# Designing a minibinder against SoxS

SoxS is a transcriptional regulator that switches on the superoxide stress response in Enterobacteriaceae. The site in question is mostly helical, with an exposed tryptophan, several arginines and an adjoining loop.

The target sequence is: MSHREIIQTLIEWIDEHIEQPLNIDIVAKKSGYSKWYLQRMFRTVMHQTLGDYIRQRRLLLAAEALRTTQRPIFDIAMDLGYVSQQTFSRVFRREFDRTPTAYRHQISA

The starting design, a helical minibinder of 73 residues, is: MLSKETEEFAKKISEEMKKKLTPEMYEDFLKQLKIQREELAEIASVEEMKKLMKELAEIQLDNQRNEEEMKEN

A model of the two together, with the target as the first chain:
């Protein structure tokens, strides 16, 4: 199996499990590779880190929740596994260039 | 044959990472750096070794950031 095929299979698994507790150690155990070798393979194939991929996928879920629900931002952050709403807001702004609150208000219509 | 240049680069990147990583993450980075360098020492070019060392540093910085932002459970 090529590195590309291994990573593609792994991405499909990650996408199916993105709403569950998921970190690099869990992904590595599932893959059967060491944490370091998996992260190197992933970076080579995807041109981004595994951690960045998981973060980006979860932030897309957050943005969808902000657009489609009225759930408190605190609840969204906690359900996605962030240590605090403050941390979630900082990470979200880094990715989307605006806070979760601003994002929700600017898209509402 | 080019191990001295790679040793100098490893020292430079290790000094940089000591400033950026917690002690635990730094020790893990050094351990992995040694393992990977030893595994590839006879087959990798100097440029490939430098690229590897940069990749390991970027990975460990990302690992540290993820642990700081996310719950463990």

All structures and binding effects described here are computed predictions, not experimental findings. In each round, a script makes substitutions in the current lead, meaning the best design so far.

## Round 1: N73D

Does a negative charge matter at the binder's last residue, N73, which has no stable contact with SoxS? With N73D, predicted binding is essentially unchanged, and the starting design remains the current lead. The aspartate finds no steady partner either. Binder E69 loses its salt bridge to target R55, at no apparent cost.

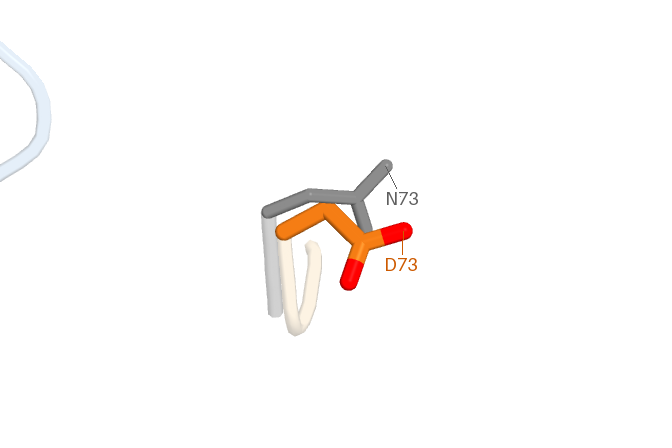
N73D, with no target residue near enough to draw; close-ups show old side chains in gray, new ones in orange and target residues in blue. In every panel, a dashed line is a polar contact in that particular model; some don't hold up in repeat predictions, and the text doesn't count them.

## Round 2: D62S/E69G

Binder D62 hydrogen-bonds to target T49 and pairs with R55, while binder E69 forms salt bridges to target R55 and R94. What happens when D62S/E69G removes both acids? The variant ranks lower and cannot be placed confidently on SoxS. Lost charge pairing is a plausible cause, and glycine may also loosen the helix.

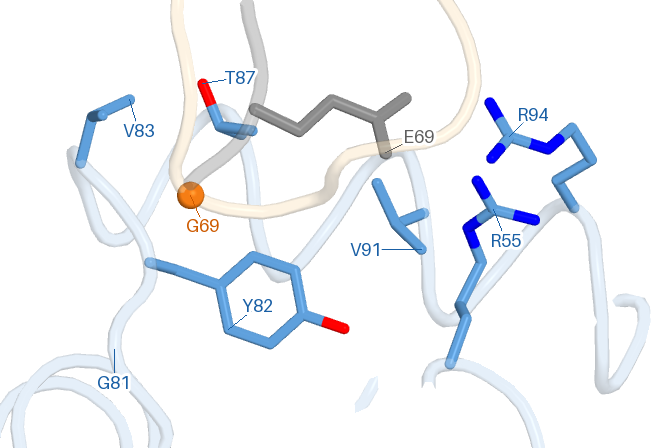
E69G, laid onto the earlier design's pose, near target R55, V83 and R94.

## Round 3: Q36D/N66Y

Q36, in the binder's second helix, hydrogen-bonds to target R40, and N66, in its third, to target R55. How does Q36D/N66Y fare? Predicted affinity rises sharply, making this the current lead. D36 forms a salt bridge with target R40, while Y66 lies against target I24, G51 and I54 and hydrogen-bonds to the L22 backbone. Either the charge pair or the added packing could be responsible.

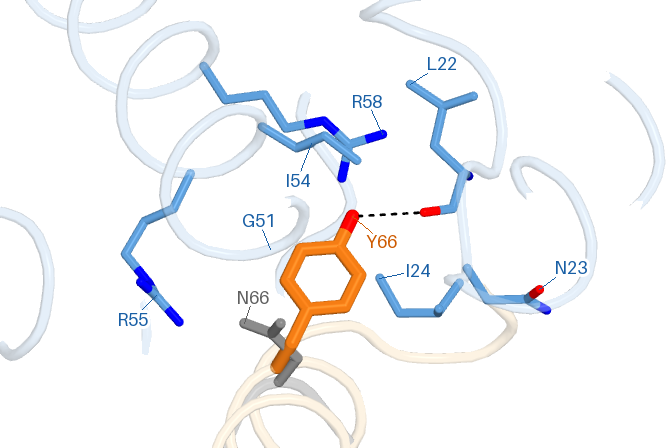
N66Y among target L22, I24, G51 and I54.

## Round 4: E58Y/I59E

In the third helix, binder E58 pairs with target R43, and binder I59 rests on target W36, Q39 and R43. What if E58Y/I59E moves the acid along by one position? The result is a large predicted loss, with no reliable pose. The change removes R43's partner and puts a charge where a hydrophobic side chain packed, and either could be costly.

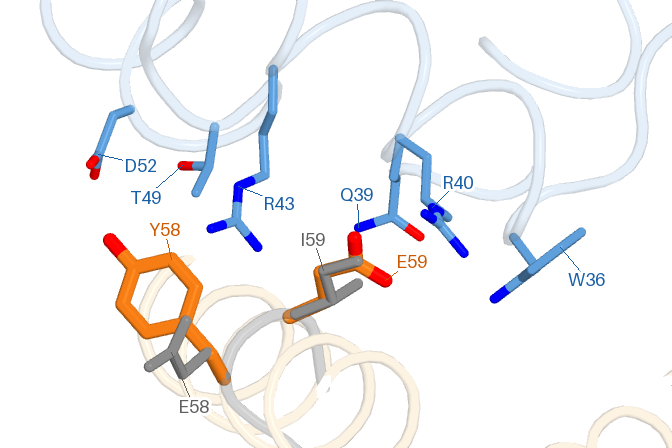
E58Y/I59E beside target W36, Q39, R40 and R43.

## Round 5: N63S/Y66F

Binder N63 touches target I24 and hydrogen-bonds to Q39, while binder Y66 bonds to the target's L22 backbone. What does trimming both with N63S/Y66F do? Predicted binding is weaker. Serine keeps the Q39 bond but leaves I24, and phenylalanine keeps the ring packing without the backbone bond. Binder E55 also loses its salt bridge to target R40, so several small losses may add up.

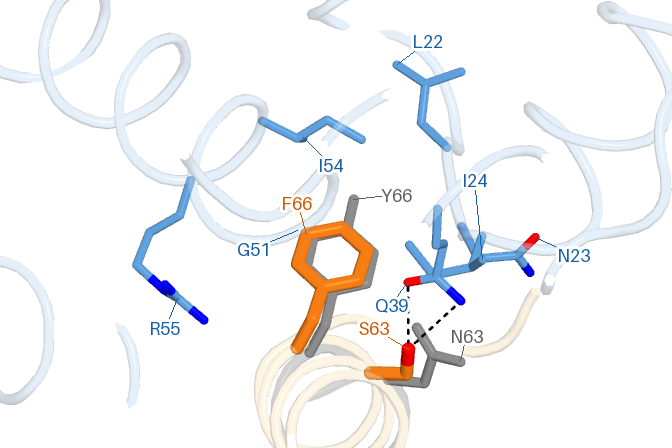
N63S/Y66F with target L22, I24, Q39 and I54.

## Round 6: I59H/Y66Q

Can polar side chains, in I59H/Y66Q, take over I59's packing around target Q39 and Y66's around target I24? The variant badly underperforms in silico, and its placement is uncertain. As in round 4, a polar residue replaces I59, hinting that this position needs hydrophobic packing, though neither round isolates it.

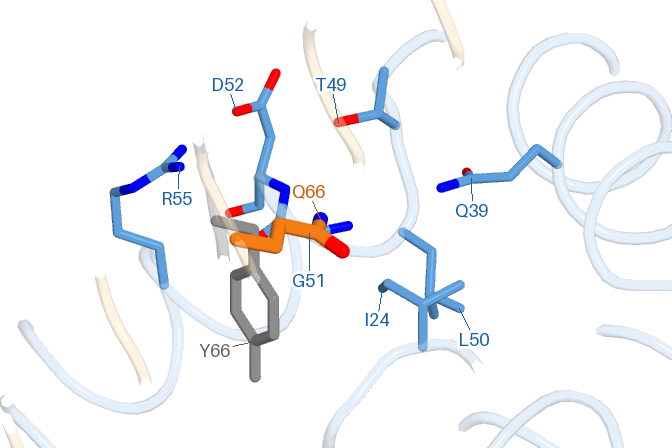
Y66Q, laid onto the earlier design's pose, near target I24, G51, D52 and R55.

## Round 7: D36M/N73D

Binder D36 pairs with target R40, and binder N73 now grazes target P21 and N23. What comes of D36M/N73D? It brings a predicted gain and becomes the current lead. M36 gives up the salt bridge to lie against target W36, while D73 only brushes target P21. Flexible, nonpolar methionine suits a tryptophan ring and is the likelier contributor, since N73D alone made little difference in the starting design.

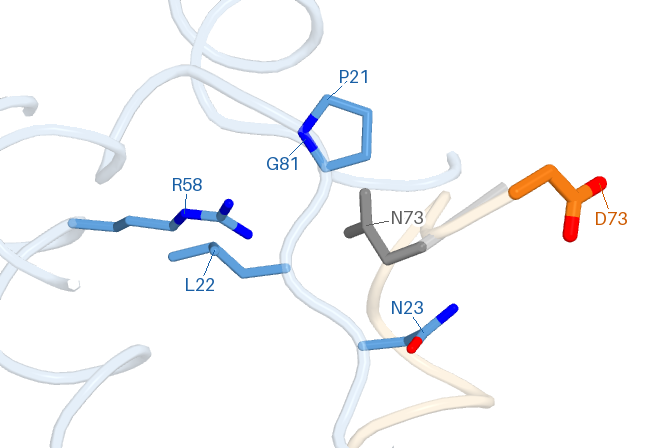
N73D near target P21, N23 and R58.

## Round 8: Q32E/E39Q

In the second helix, binder Q32 touches target K35 and hydrogen-bonds to the W36 backbone, and binder E39 also bonds to that tryptophan. Can amide and acid trade places in Q32E/E39Q? Predicted affinity falls steeply. E32 lies against target K35 and W36 without the backbone bond, and the new glutamine hardly reaches W36. Losing these hydrogen bonds may loosen the hold on the tryptophan.

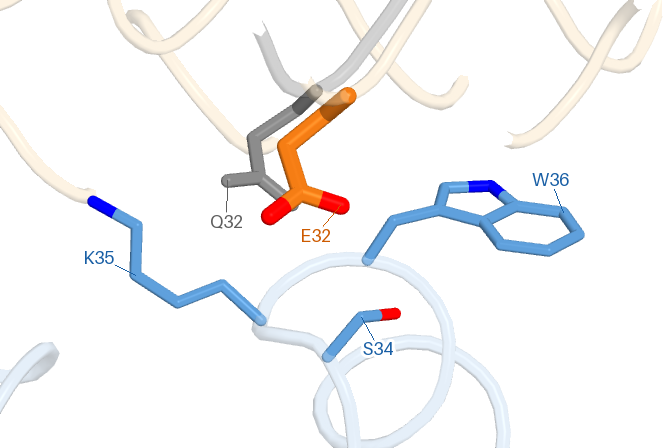
Q32E beside target S34, K35 and W36.

## Round 9: M36L/E72Y

Binder M36 sits against target W36, while E72, in the binder's tail, skims target N23. How does M36L/E72Y compare? It ranks far lower. Y72 gains packing along target P21 to N23 and hydrogen bonds to L22 and R58, but leucine has no steady contact, and binder Q32 loses its backbone bond. New tail contacts apparently cannot offset the disruption around the tryptophan.

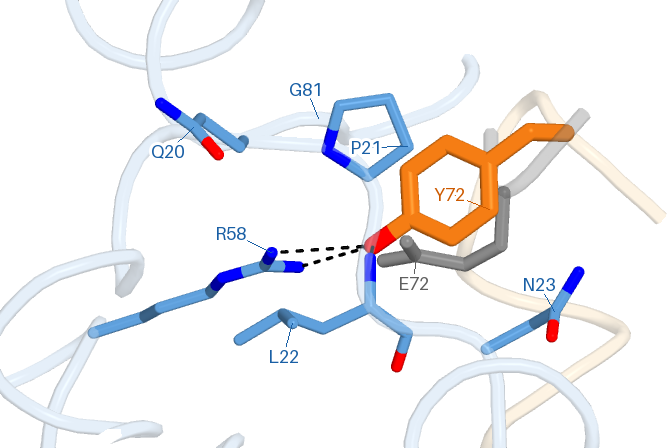
E72Y with target P21, L22, N23 and R58.

## Round 10: E39Q/E68V

Binder E39 hydrogen-bonds to target W36, and binder E68 lightly touches target V83. Do the charges removed by E39Q/E68V matter? Predicted affinity holds about level, and the current lead stays. The glutamine bonds to target S34 and W36, while valine has no lasting contact. Position 39 seems to need hydrogen bonding more than charge, which casts suspicion on Q32E in round 8.

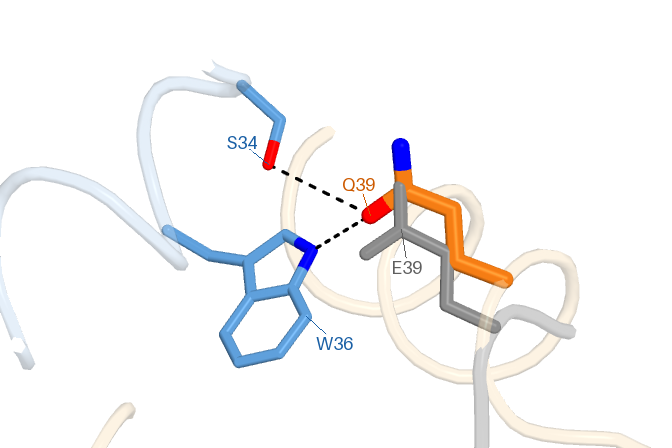
E39Q next to target S34 and W36.

## Round 11: E69D/M70H

Binder E69 reaches target R55 and R94, and binder M70 leans on target Y82. What follows from E69D/M70H? Predicted binding is much weaker. Histidine still contacts Y82, but aspartate pairs with target R90 in place of R55 and R94. Being one carbon shorter than glutamate, it probably cannot span the original arginines.

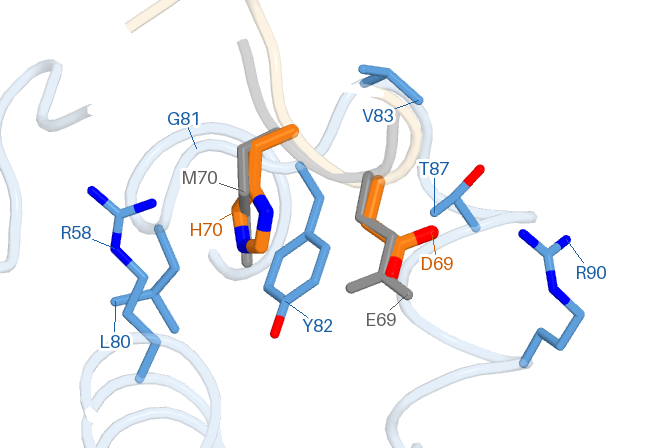
E69D/M70H near target Y82, V83, T87 and R90.

## Round 12: E69A/K71V

Besides its salt bridges, binder E69 contacts target T87 and V91, while binder K71 touches target V83 and bonds backbone to backbone with G81. How do the small nonpolar residues of E69A/K71V fare? They bring a heavy predicted loss. Valine keeps the backbone bond, but alanine makes only glancing contacts. The missing salt bridges are again a likely cause, although K71V may contribute.

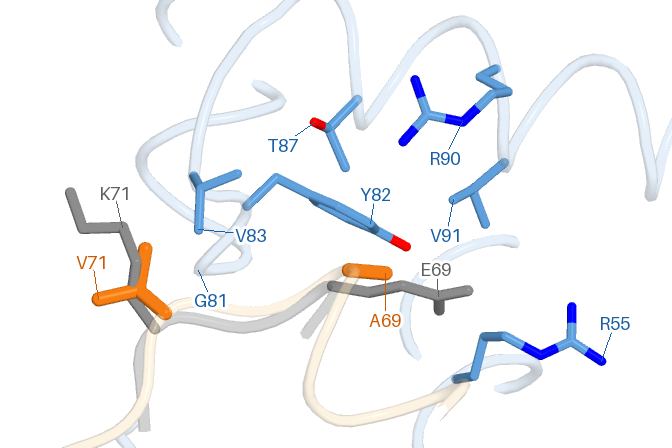
E69A/K71V with target R55, G81, V83, T87 and V91.

## Round 13: E58D/N63V

Binder E58 pairs with target R43, and binder N63 hydrogen-bonds to target Q39. Where does E58D/N63V land? It ranks far lower than the current lead. The shorter acid loses R43, and valine touches target I24 but has no polar group to offer Q39. Either lost interaction could explain the drop.

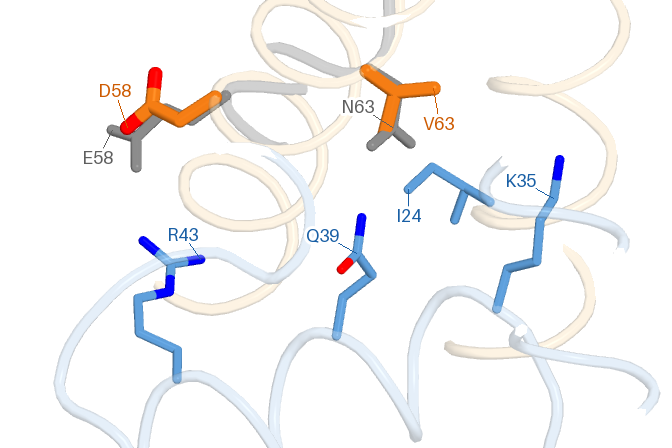
E58D/N63V near target I24, Q39 and R43.

## Round 14: N63M

What if N63M alone replaces the amide that bonds to target Q39? Predicted affinity falls a long way, and no dependable pose emerges. Here the effect belongs to a single position, which appears to favor a compact polar side chain over a long nonpolar one.

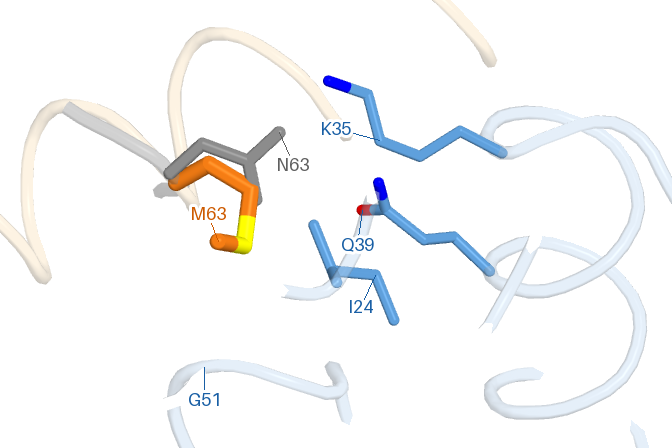
N63M among target I24, K35, Q39 and G51.

## Round 15: M36L/E39Q

Binder M36 and E39 both meet target W36, through packing and a hydrogen bond respectively. What does M36L/E39Q do? It underperforms in silico by a wide margin, leaving the binding geometry unresolved. Since E39Q is tolerated in round 10, leucine is the stronger suspect, perhaps because its branched shape fits the ring less well.

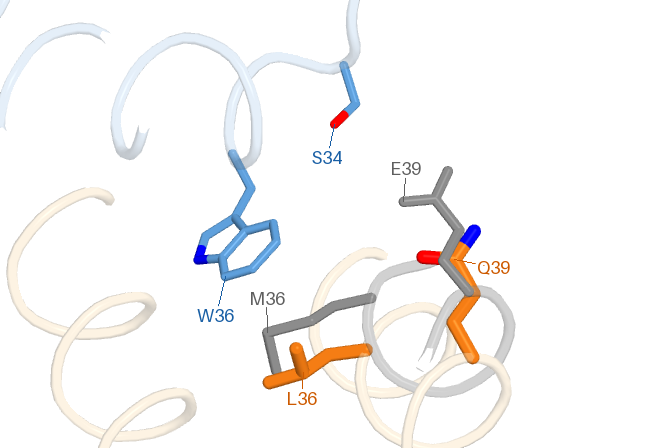
M36L/E39Q beside target S34 and W36.

## Round 16: Y66N

Binder Y66 covers target I24, G51 and I54 and bonds to the L22 backbone. What happens when Y66N restores the original asparagine? Predicted binding is stronger, and this becomes the current lead.

N66 merely grazes target G51, D52 and R55, so its own contacts do not explain the gain. Elsewhere, binder Q32 gains packing on target W36 and binder E72 a backbone hydrogen bond to target R90. The smaller residue may let the binder settle differently.

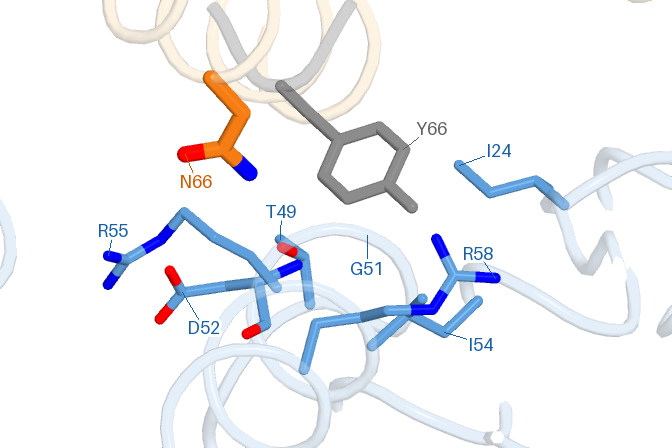
Y66N with target I24, G51, D52, I54 and R55.

## Round 17: E39A/N63F

Binder E39 now hydrogen-bonds to target S34 and W36, and binder N63 to target Q39. Can E39A/N63F exchange those bonds for packing? The predicted loss is large. Phenylalanine lies against target I24, K35 and Q39, but alanine loses touch with SoxS and binder Q32 loses its backbone bond. Extra bulk seems a poor substitute for this polar network.

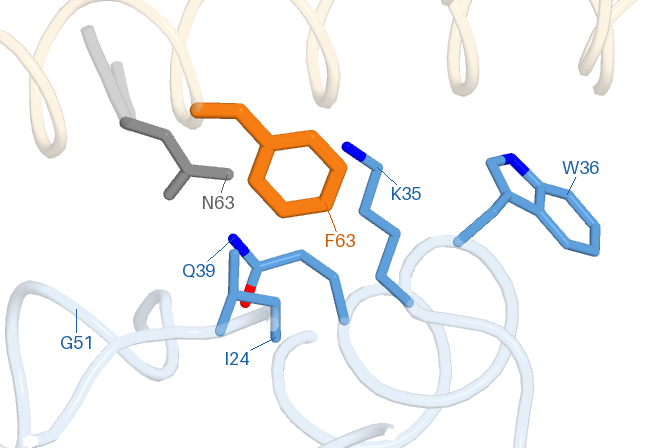
N63F among target I24, K35, W36 and Q39.

## Round 18: L56M/N66Q

Binder L56 rests on target W36, while binder N66 just reaches target G51, D52 and R55. Do the longer side chains of L56M/N66Q change the picture? The variant ranks much lower. Methionine still contacts W36, and glutamine adds a hydrogen bond to target D52, so local contacts offer no clear explanation. Lost bonds from binder Q32 and E39 to target Q39 and S34 may play a part.

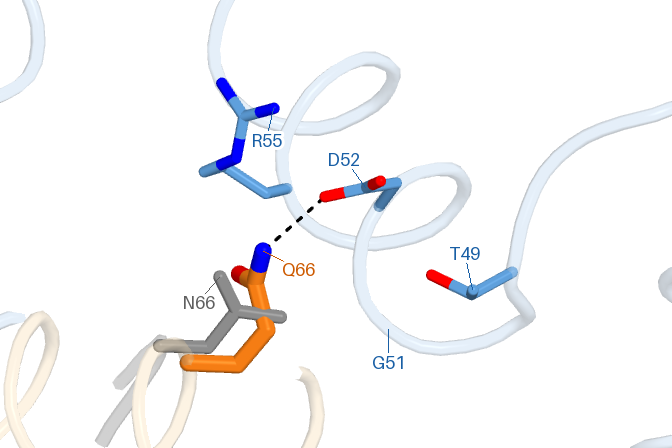
N66Q near target T49, G51, D52 and R55.

## Round 19: Q32E/M36I

Binder Q32 hydrogen-bonds to target Q39 and the W36 backbone, and binder M36 lies against that tryptophan. What is the effect of Q32E/M36I? Predicted binding is far weaker, with no trustworthy pose. Glutamate cannot donate hydrogen bonds as glutamine does, and isoleucine lacks methionine's reach, so either may be at fault.

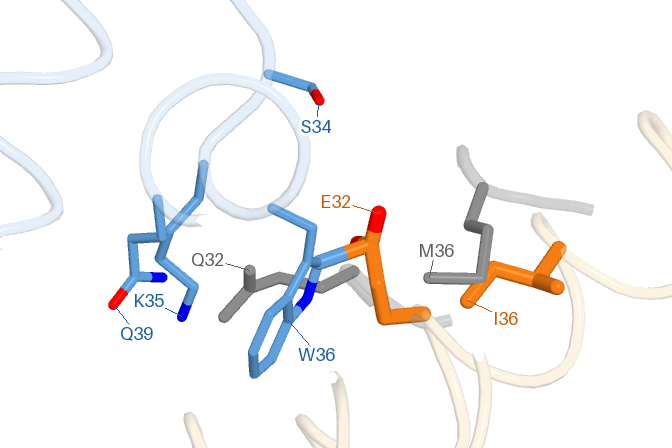
Q32E/M36I beside target K35, W36 and Q39.

## The final design: Q36M/N73D

The best design overall is the lead from round 16: MLSKETEEFAKKISEEMKKKLTPEMYEDFLKQLKIMREELAEIASVEEMKKLMKELAEIQLDNQRNEEEMKED

It ranks far higher than the start and has a confidently predicted interface. Only Q36M/N73D separates the two, because position 36 passes through aspartate to methionine and position 66 returns to asparagine.

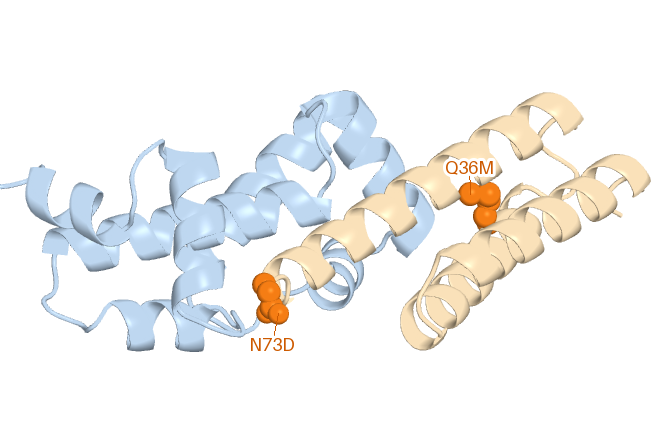
The final complex, with SoxS in pale blue, the binder in pale orange and the side chains that differ from the start as orange spheres.

## What SoxS wants from a binder

The predictions favor a binder that surrounds target W36 with nonpolar side chains, here binder I35, M36, L40 and L56. Methionine looks best of the residues tried at position 36, and every variant with leucine or isoleucine there ranks far lower. Nearby, the predictions favor a hydrophobic binder I59 and a rim of hydrogen bonds: glutamine at 32, glutamate or glutamine at 39, and asparagine at 63.

Against the target's arginines, they favor the full reach of glutamate, with binder E55 meeting target R40, binder E58 meeting target R43, and binder E69 meeting target R55 and R94.

The changes to avoid appear to be shortening or removing the acids at binder positions 58 and 69, or placing an acid at 32, a polar residue at 59 or a nonpolar one at 63. Most of these lessons come from paired substitutions and remain inferences. Added contact is not enough by itself: at binder position 66, a lightly engaged asparagine outperforms a well-packed tyrosine in silico.